Tuning a nanobody interface by side-chain replacement

The target is a polymerase nucleotidyl transferase domain-containing protein.

Target sequence: MPVRSLNSSVLKWPDKEAAVLSLLEWTKEIVKNRDDIVKVGYFGSYARGDWGVGSDLDIIVIVKKSEIPFDKRSAEWDTEGISVPVDLLVYTEEEYENMKTSNSGFCRAIEKEVEWIYPY

Starting nanobody: QVQLVESGGGLVQAGGSLRLSCGASGTIFRLSAMGWYRQASGKQRELVASITPFDVIEYADSVKGRFTISRDNAKNTVYLQMNSLKPEDTAVYYCKAEYRTTHYSPDYWGQGTQVTVSS

Modelled complex:
Amino acid sequence: MPVRSLNSSVLKWPDKEAAVLSLLEWTKEIVKNRDDIVKVGYFGSYARGDWGVGSDLDIIVIVKKSEIPFDKRSAEWDTEGISVPVDLLVYTEEEYENMKTSNSGFCRAIEKEVEWIYPY
Amino acid sequence: QVQLVESGGGLVQAGGSLRLSCGASGTIFRLSAMGWYRQASGKQRELVASITPFDVIEYADSVKGRFTISRDNAKNTVYLQMNSLKPEDTAVYYCKAEYRTTHYSPDYWGQGTQVTVSS
Repeated sequence: MPVRSLNSSVLKWPDKEAAVLSLLEWTKEIVKNRDDIVKVGYFGSYARGDWGVGSDLDIIVIVKKSEIPFDKRSAEWDTEGISVPVDLLVYTEEEYENMKTSNSGFCRAIEKEVEWIYPY
Repeated sequence: QVQLVESGGGLVQAGGSLRLSCGASGTIFRLSAMGWYRQASGKQRELVASITPFDVIEYADSVKGRFTISRDNAKNTVYLQMNSLKPEDTAVYYCKAEYRTTHYSPDYWGQGTQVTVSS
């Protein structure tokens, strides 16, 4: 795709540092209002360094507990402040620990590449 | 590459004040923990003060209440306000940027600025 054929939104796509900074600022806001956040991180193409224009930022949040079913949790979170599209996963601490001890392929992939930004 | 440039060192009488500045080039400043370390002649380099991207601040016990760290993200600059200086504060002061990742934590250091406190 030639650069001159891109629309203005594509020409303004944030670099990795800008996207991660917006995640950091978003994280500051959520931990200000909640005491149940255990970890926040990103994985996927941004963590690997192979992101590009149009890449989603894959975010993982670990919370202490949740009464909301896993498949409905992401809808409860407002990610509008993050500068790129977001794929959000929200696990409880117990759920994430169980995934780690069961050696799931998905959890192994996350653990290999995740960058935890909170806590610092 | 990140480059860190310290300024504001010099000679001052005991009880006086200095303000150190550290300007960062490059793009990781706001994602990094920024810190001031010092090394007196013949001694190991020691932490003086640090500030994380989440604005969590830590001070060495020897400087608490006298020194203040702050950061200006718009200017990519971290400051160390040093008040009530003592001869034992004499050292080379180094700025450090620590960009922590889960798997790798590169450190970037400045060249240092001399602070000398005369009695």

All structures and outcomes here are computed predictions, not laboratory measurements.

1. The first trial makes I28S and P53F in the starting nanobody, the initial baseline (numbering is sequential along each chain). Ile28 in CDR1 has no stable target contact, while Pro53 in CDR2 rests on target Leu24 and Tyr120 and hydrogen-bonds through its backbone to target Lys28. The predicted effect is negative. No reliable pose emerges, perhaps because phenylalanine crowds a site that suits compact proline.

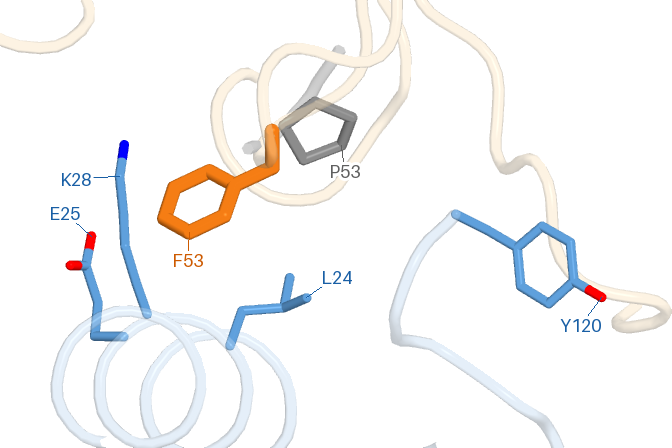
P53F, with the old side chain gray, the new one orange, and target Leu24, Glu25, Lys28 and Tyr120 blue. The close-ups each come from a single predicted structure, whose polar contacts are dashed; a bond that most other predictions lack is treated as absent in the text.

2. I28R and P53Y replace the same pair, the unengaged isoleucine and the proline against target Leu24 and Tyr120. Computed binding goes down. The nanobody cannot be placed confidently; an aromatic ring at 53 may be too large, though either replacement could be responsible.

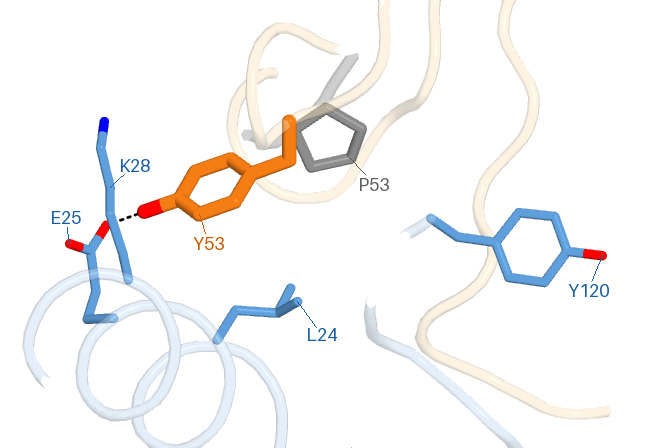
P53Y beside target Leu24, Glu25, Lys28 and Tyr120.

3. L31I alters a CDR1 leucine lying against Glu17, Val20 and Leu21 on a target helix. The variant is inferior by the score. Its pose is uncertain, but since both residues are hydrophobic, isoleucine's branching near the backbone may be the difficulty.

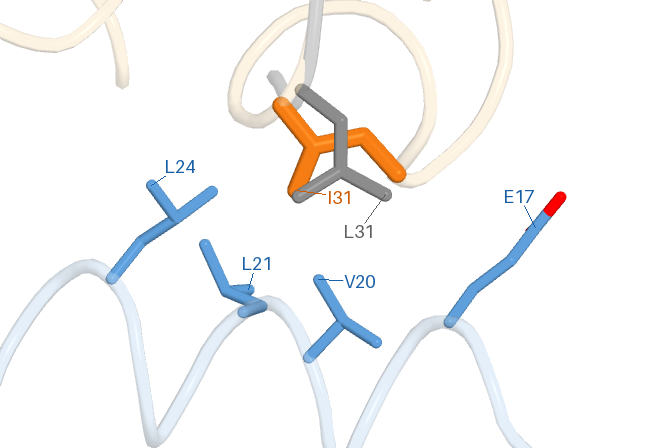
L31I with target Glu17, Val20, Leu21 and Leu24.

4. R30Q replaces a CDR1 arginine that leans on target Leu21. It is expected to enhance affinity and joins the baseline. Gln30 keeps that contact, while hydrogen bonds from binder Thr27 to target Glu17 and from binder His103 to the target's Val114 backbone disappear. A neutral residue may sit more comfortably beside leucine, but the contacts do not explain the gain.

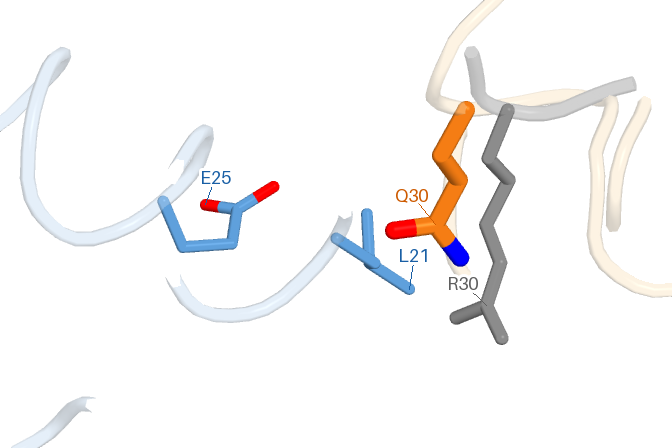
R30Q near target Leu21 and Glu25.

5. P53L changes the proline on target Leu24 and Tyr120, and Y99L changes a CDR3 tyrosine that grazes Tyr120. Computed binding goes down sharply, leaving no dependable pose. Proline's rigidity may help shape CDR2, although its replacement is never tested alone.

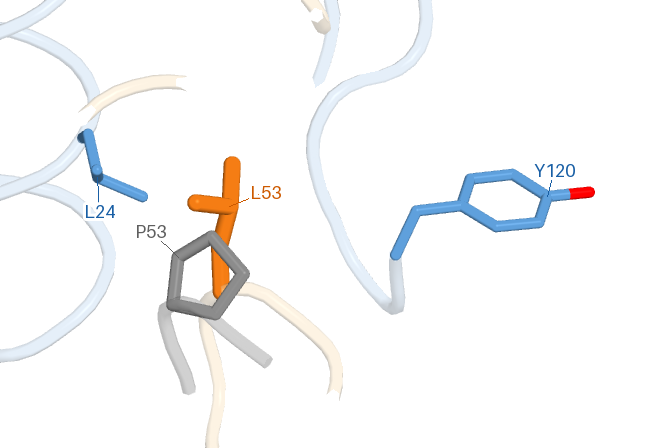
P53L beside target Leu24 and Tyr120.

6. T27K and H103W come together. Binder Thr27 only brushes target Glu17, and His103 in CDR3 hydrogen-bonds to the target's Lys112 backbone. The predicted effect is negative. The new contacts are uncertain; the larger tryptophan may be unable to reproduce histidine's bond.

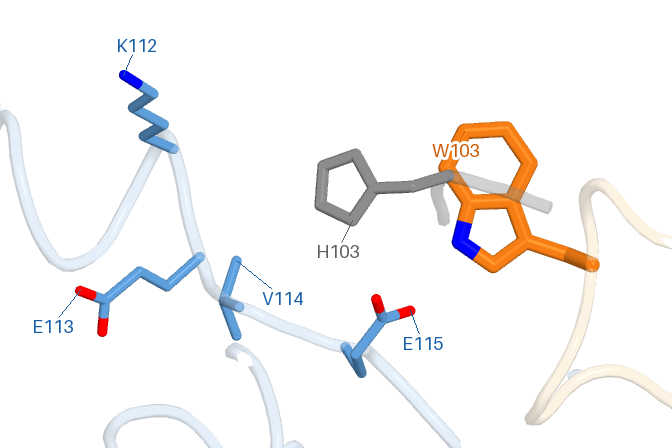
H103W, with the variant laid onto the earlier design's pose, near target Lys112, Glu113, Val114 and Glu115.

7. T52D alters a CDR2 threonine resting on target Tyr120, and P106L a CDR3 proline with no lasting target contact. The pair is superior by the score and is carried forward. Asp52 still meets Tyr120, and Leu106 stays unengaged. The target's Val114 backbone now bonds to binder His103 instead of Thr102, and framework Arg71 comes near the similarly charged target Lys28. These shifts offer no clear explanation, and neither replacement can be credited alone.

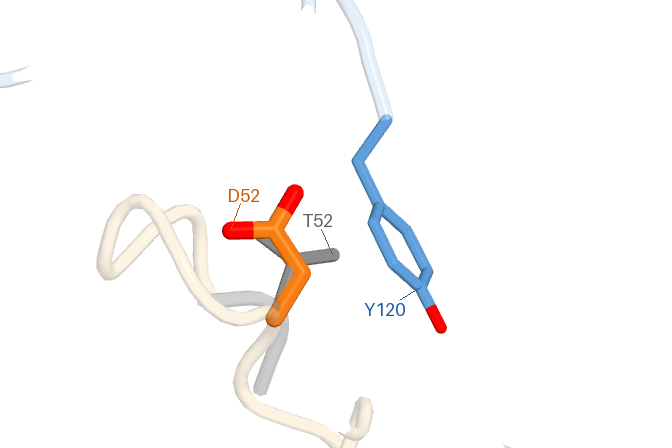
T52D next to target Tyr120.

8. L31I is paired with Y99V. In this baseline, Leu31 touches target Val20, Leu21 and Leu24, and Tyr99 skims target Tyr120. The combination is expected to reduce affinity. Val99 remains marginal, while Ile31 loses Val20, again suggesting that isoleucine fits the helix less well.

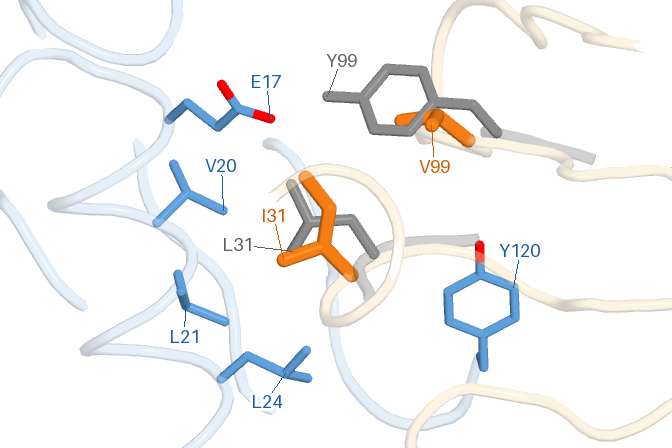
L31I and Y99V with target Glu17, Val20, Leu21, Leu24 and Tyr120.

9. D52S and R100E replace two residues that both lie against target Tyr120. The variant is far inferior by the score and has no trustworthy pose. Charge reversal at 100 may be unfavorable in a loop that runs past target Glu115, though losing Asp52 could also matter.

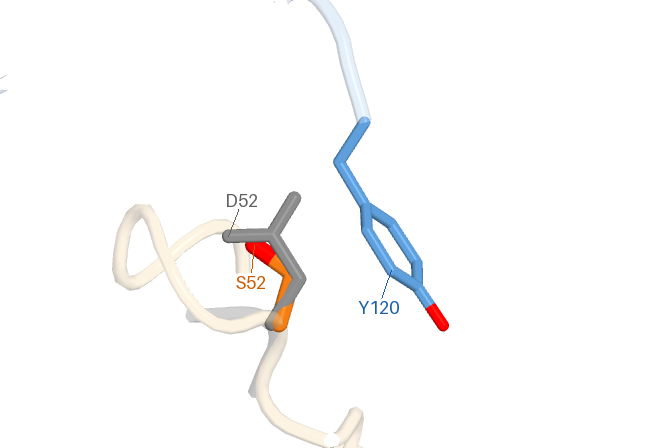
D52S next to target Tyr120.

10. R100F and T102W put aromatic rings into CDR3. Arg100 contacts target Tyr120, while Thr102 hydrogen-bonds through its backbone to target Glu115 and also bonds to the target's Trp116 backbone. The predicted effect is strongly negative. The complex is unresolved, possibly because added bulk disrupts the close pairing with this target strand.

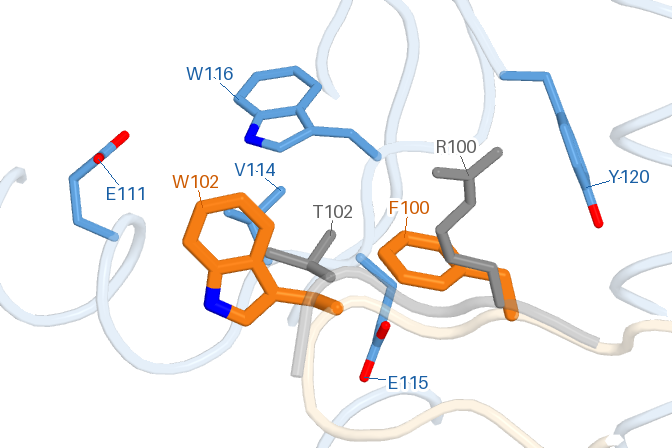
T102W and R100F with target Glu111, Val114, Glu115, Trp116 and Tyr120.

11. A33D accompanies Y99V. Ala33 in CDR1 sits against target Tyr120 and makes a backbone hydrogen bond to it, whereas Tyr99 hardly reaches it. Computed binding goes down steeply, without a credible pose. Burying a charge where a methyl group fitted is a plausible cause, but Y99V may contribute.

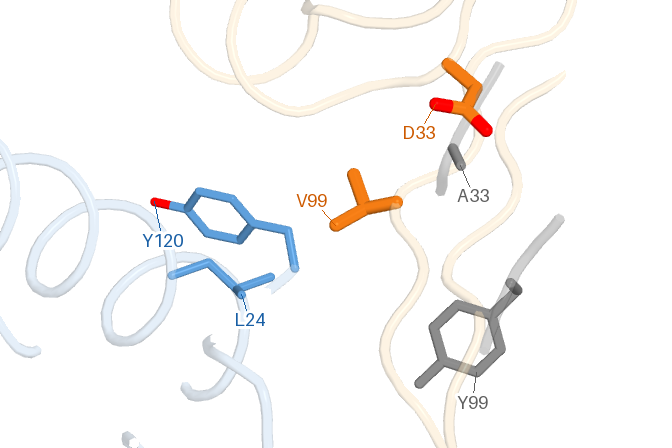
A33D and Y99V near target Leu24 and Tyr120.

12. L31F enlarges the residue covering target Val20, Leu21 and Leu24. The predicted effect is neutral, so the baseline keeps leucine. Phe31 covers the same patch, although hydrogen bonds from binder Pro53 to target Lys28 and binder His103 to target Val114 are lost. The patch seems to tolerate a larger hydrophobic group without rewarding it.

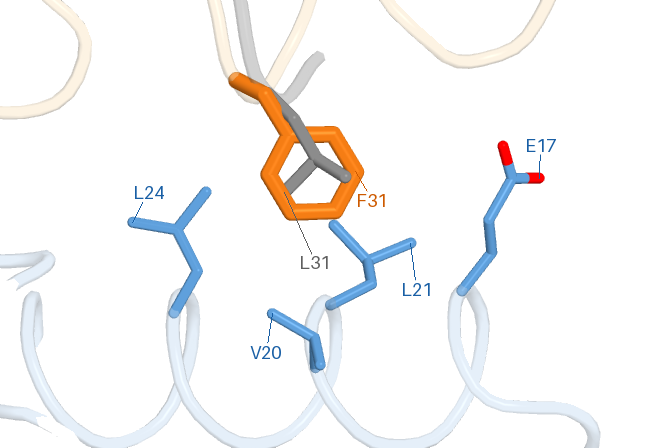
L31F with target Glu17, Val20, Leu21 and Leu24.

13. S32N and Y99R replace residues that have only glancing contact with target Tyr120. Computed binding goes up greatly, and both enter the baseline. Arg99 forms a salt bridge with target Glu17, while Asn32 has no steady partner. Binder Ile28 settles onto target Glu17 and Leu21, and Tyr120 gains a hydrogen bond from binder Glu98 while losing the one from Ala33. The new charge pair is the likeliest reason, though it is not tested separately.

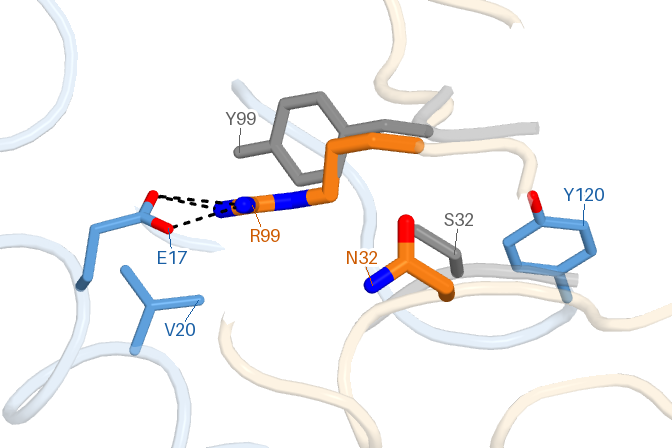
Y99R and S32N with target Glu17, Val20 and Tyr120.

14. L31H puts a polar ring in place of the leucine on target Val20, Leu21 and Leu24. It is expected to reduce affinity substantially. His31 touches target Glu17 and Leu21 but leaves Val20 and Leu24. Binder Asp55 also loses its salt bridge to target Lys28, and Glu98 its added bond to target Tyr120. Since phenylalanine was tolerated, polarity is a likelier cause than ring shape.

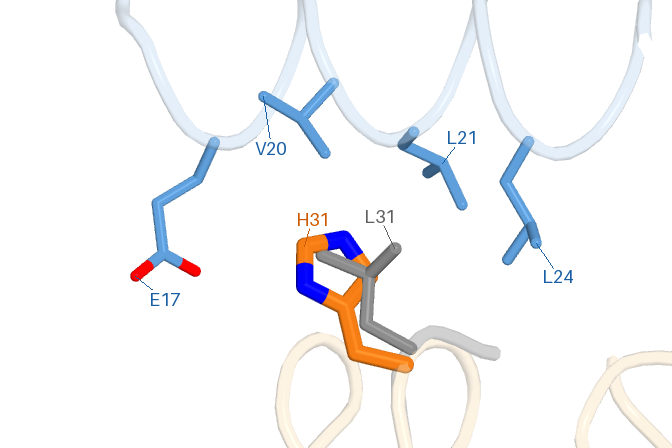
L31H with target Glu17, Val20, Leu21 and Leu24.

15. I28S and H103G shrink two side chains. Ile28 lies on target Glu17 and Leu21; His103 touches target Glu115 and bonds to the Val114 backbone. The result is inferior by the score. Ser28 hydrogen-bonds to Glu17, Gly103 disengages, and binder Thr102 gains contacts with Glu115 but loses its bond to target Trp116. The new polar contacts apparently do not make up for the lost packing.

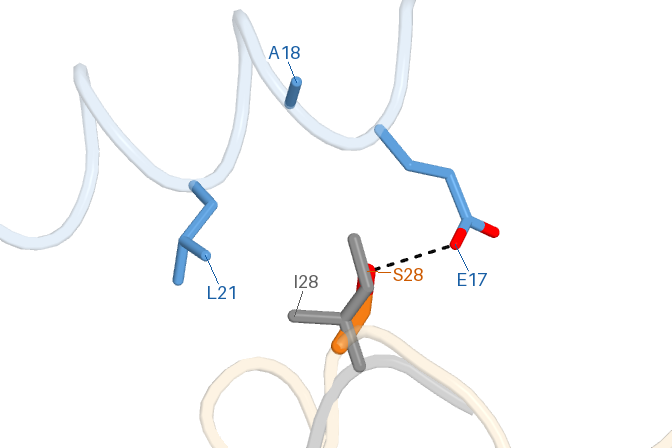
I28S near target Glu17, Ala18 and Leu21.

16. E98F and T102V make two polar residues hydrophobic. Glu98 hydrogen-bonds to target Tyr120, and Thr102 to target Glu115 and Trp116. The predicted effect is large and negative. Both positions keep the bonds made by their own backbones, and Val102 rests on Glu115, but their side-chain hydrogen bonds vanish. Binder Arg100 also leaves Tyr120, while Thr101 and His103 lose bonds to target Glu115 and Val114, respectively. The polar side chains probably help hold CDR3 in register.

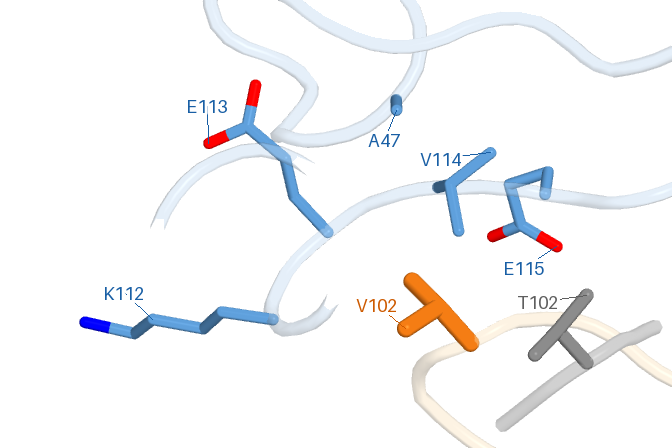
T102V, with the old binder laid onto the new pose, near target Lys112, Glu113, Val114 and Glu115.

17. T101G removes a CDR3 side chain that hydrogen-bonds to target Glu115. The predicted effect is positive, and the replacement is kept. Gly101 scarcely meets Glu115, but binder Thr102 and Tyr104 now press against it. Glycine's flexibility may let its neighbors settle closer, outweighing the lost bond.

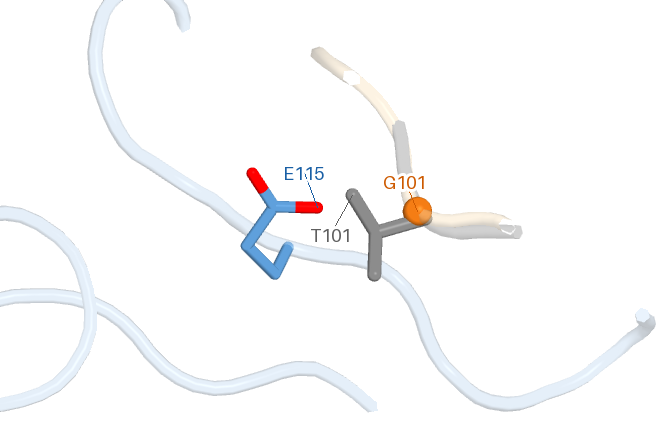
T101G beside target Glu115.

The best design carries R30Q, S32N, T52D, Y99R, T101G and P106L. It is far superior to the start by the score, and its interface is modelled with confidence.

Final nanobody: QVQLVESGGGLVQAGGSLRLSCGASGTIFQLNAMGWYRQASGKQRELVASIDPFDVIEYADSVKGRFTISRDNAKNTVYLQMNSLKPEDTAVYYCKAERRGTHYSLDYWGQGTQVTVSS

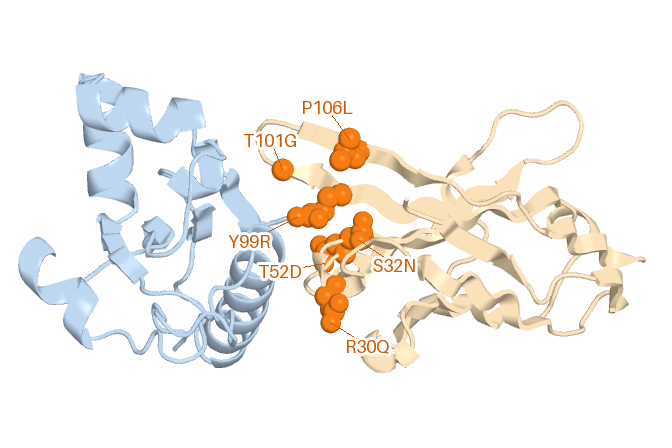
The final complex, with the target pale blue, the binder pale orange, and side chains that differ from the start as orange spheres.

On the target helix, the predictions favor hydrophobic cover from binder Ile28 and Leu31, with neutral Gln30 alongside. Position 31 accepts phenylalanine but fares worse with isoleucine and much worse with histidine. The favored design also pairs charges, binder Arg99 with target Glu17 and binder Asp55 with target Lys28.

Around target Tyr120, it keeps compact Ala33 and Pro53 together with Asp52, Glu98 and Arg100. Binder Phe54, never varied, spans the helix and target Ile117 and Tyr118. Near the target's Glu115 strand, the predictions favor a flexible binder Gly101 followed by hydrogen-bonding Thr102 and His103.

Judging from paired replacements, and so less certainly, the binder changes to avoid are bulk at 53, 102 or 103, acidic residues at 33 or 100, and loss of the polar side chains at 98, 102 and 103.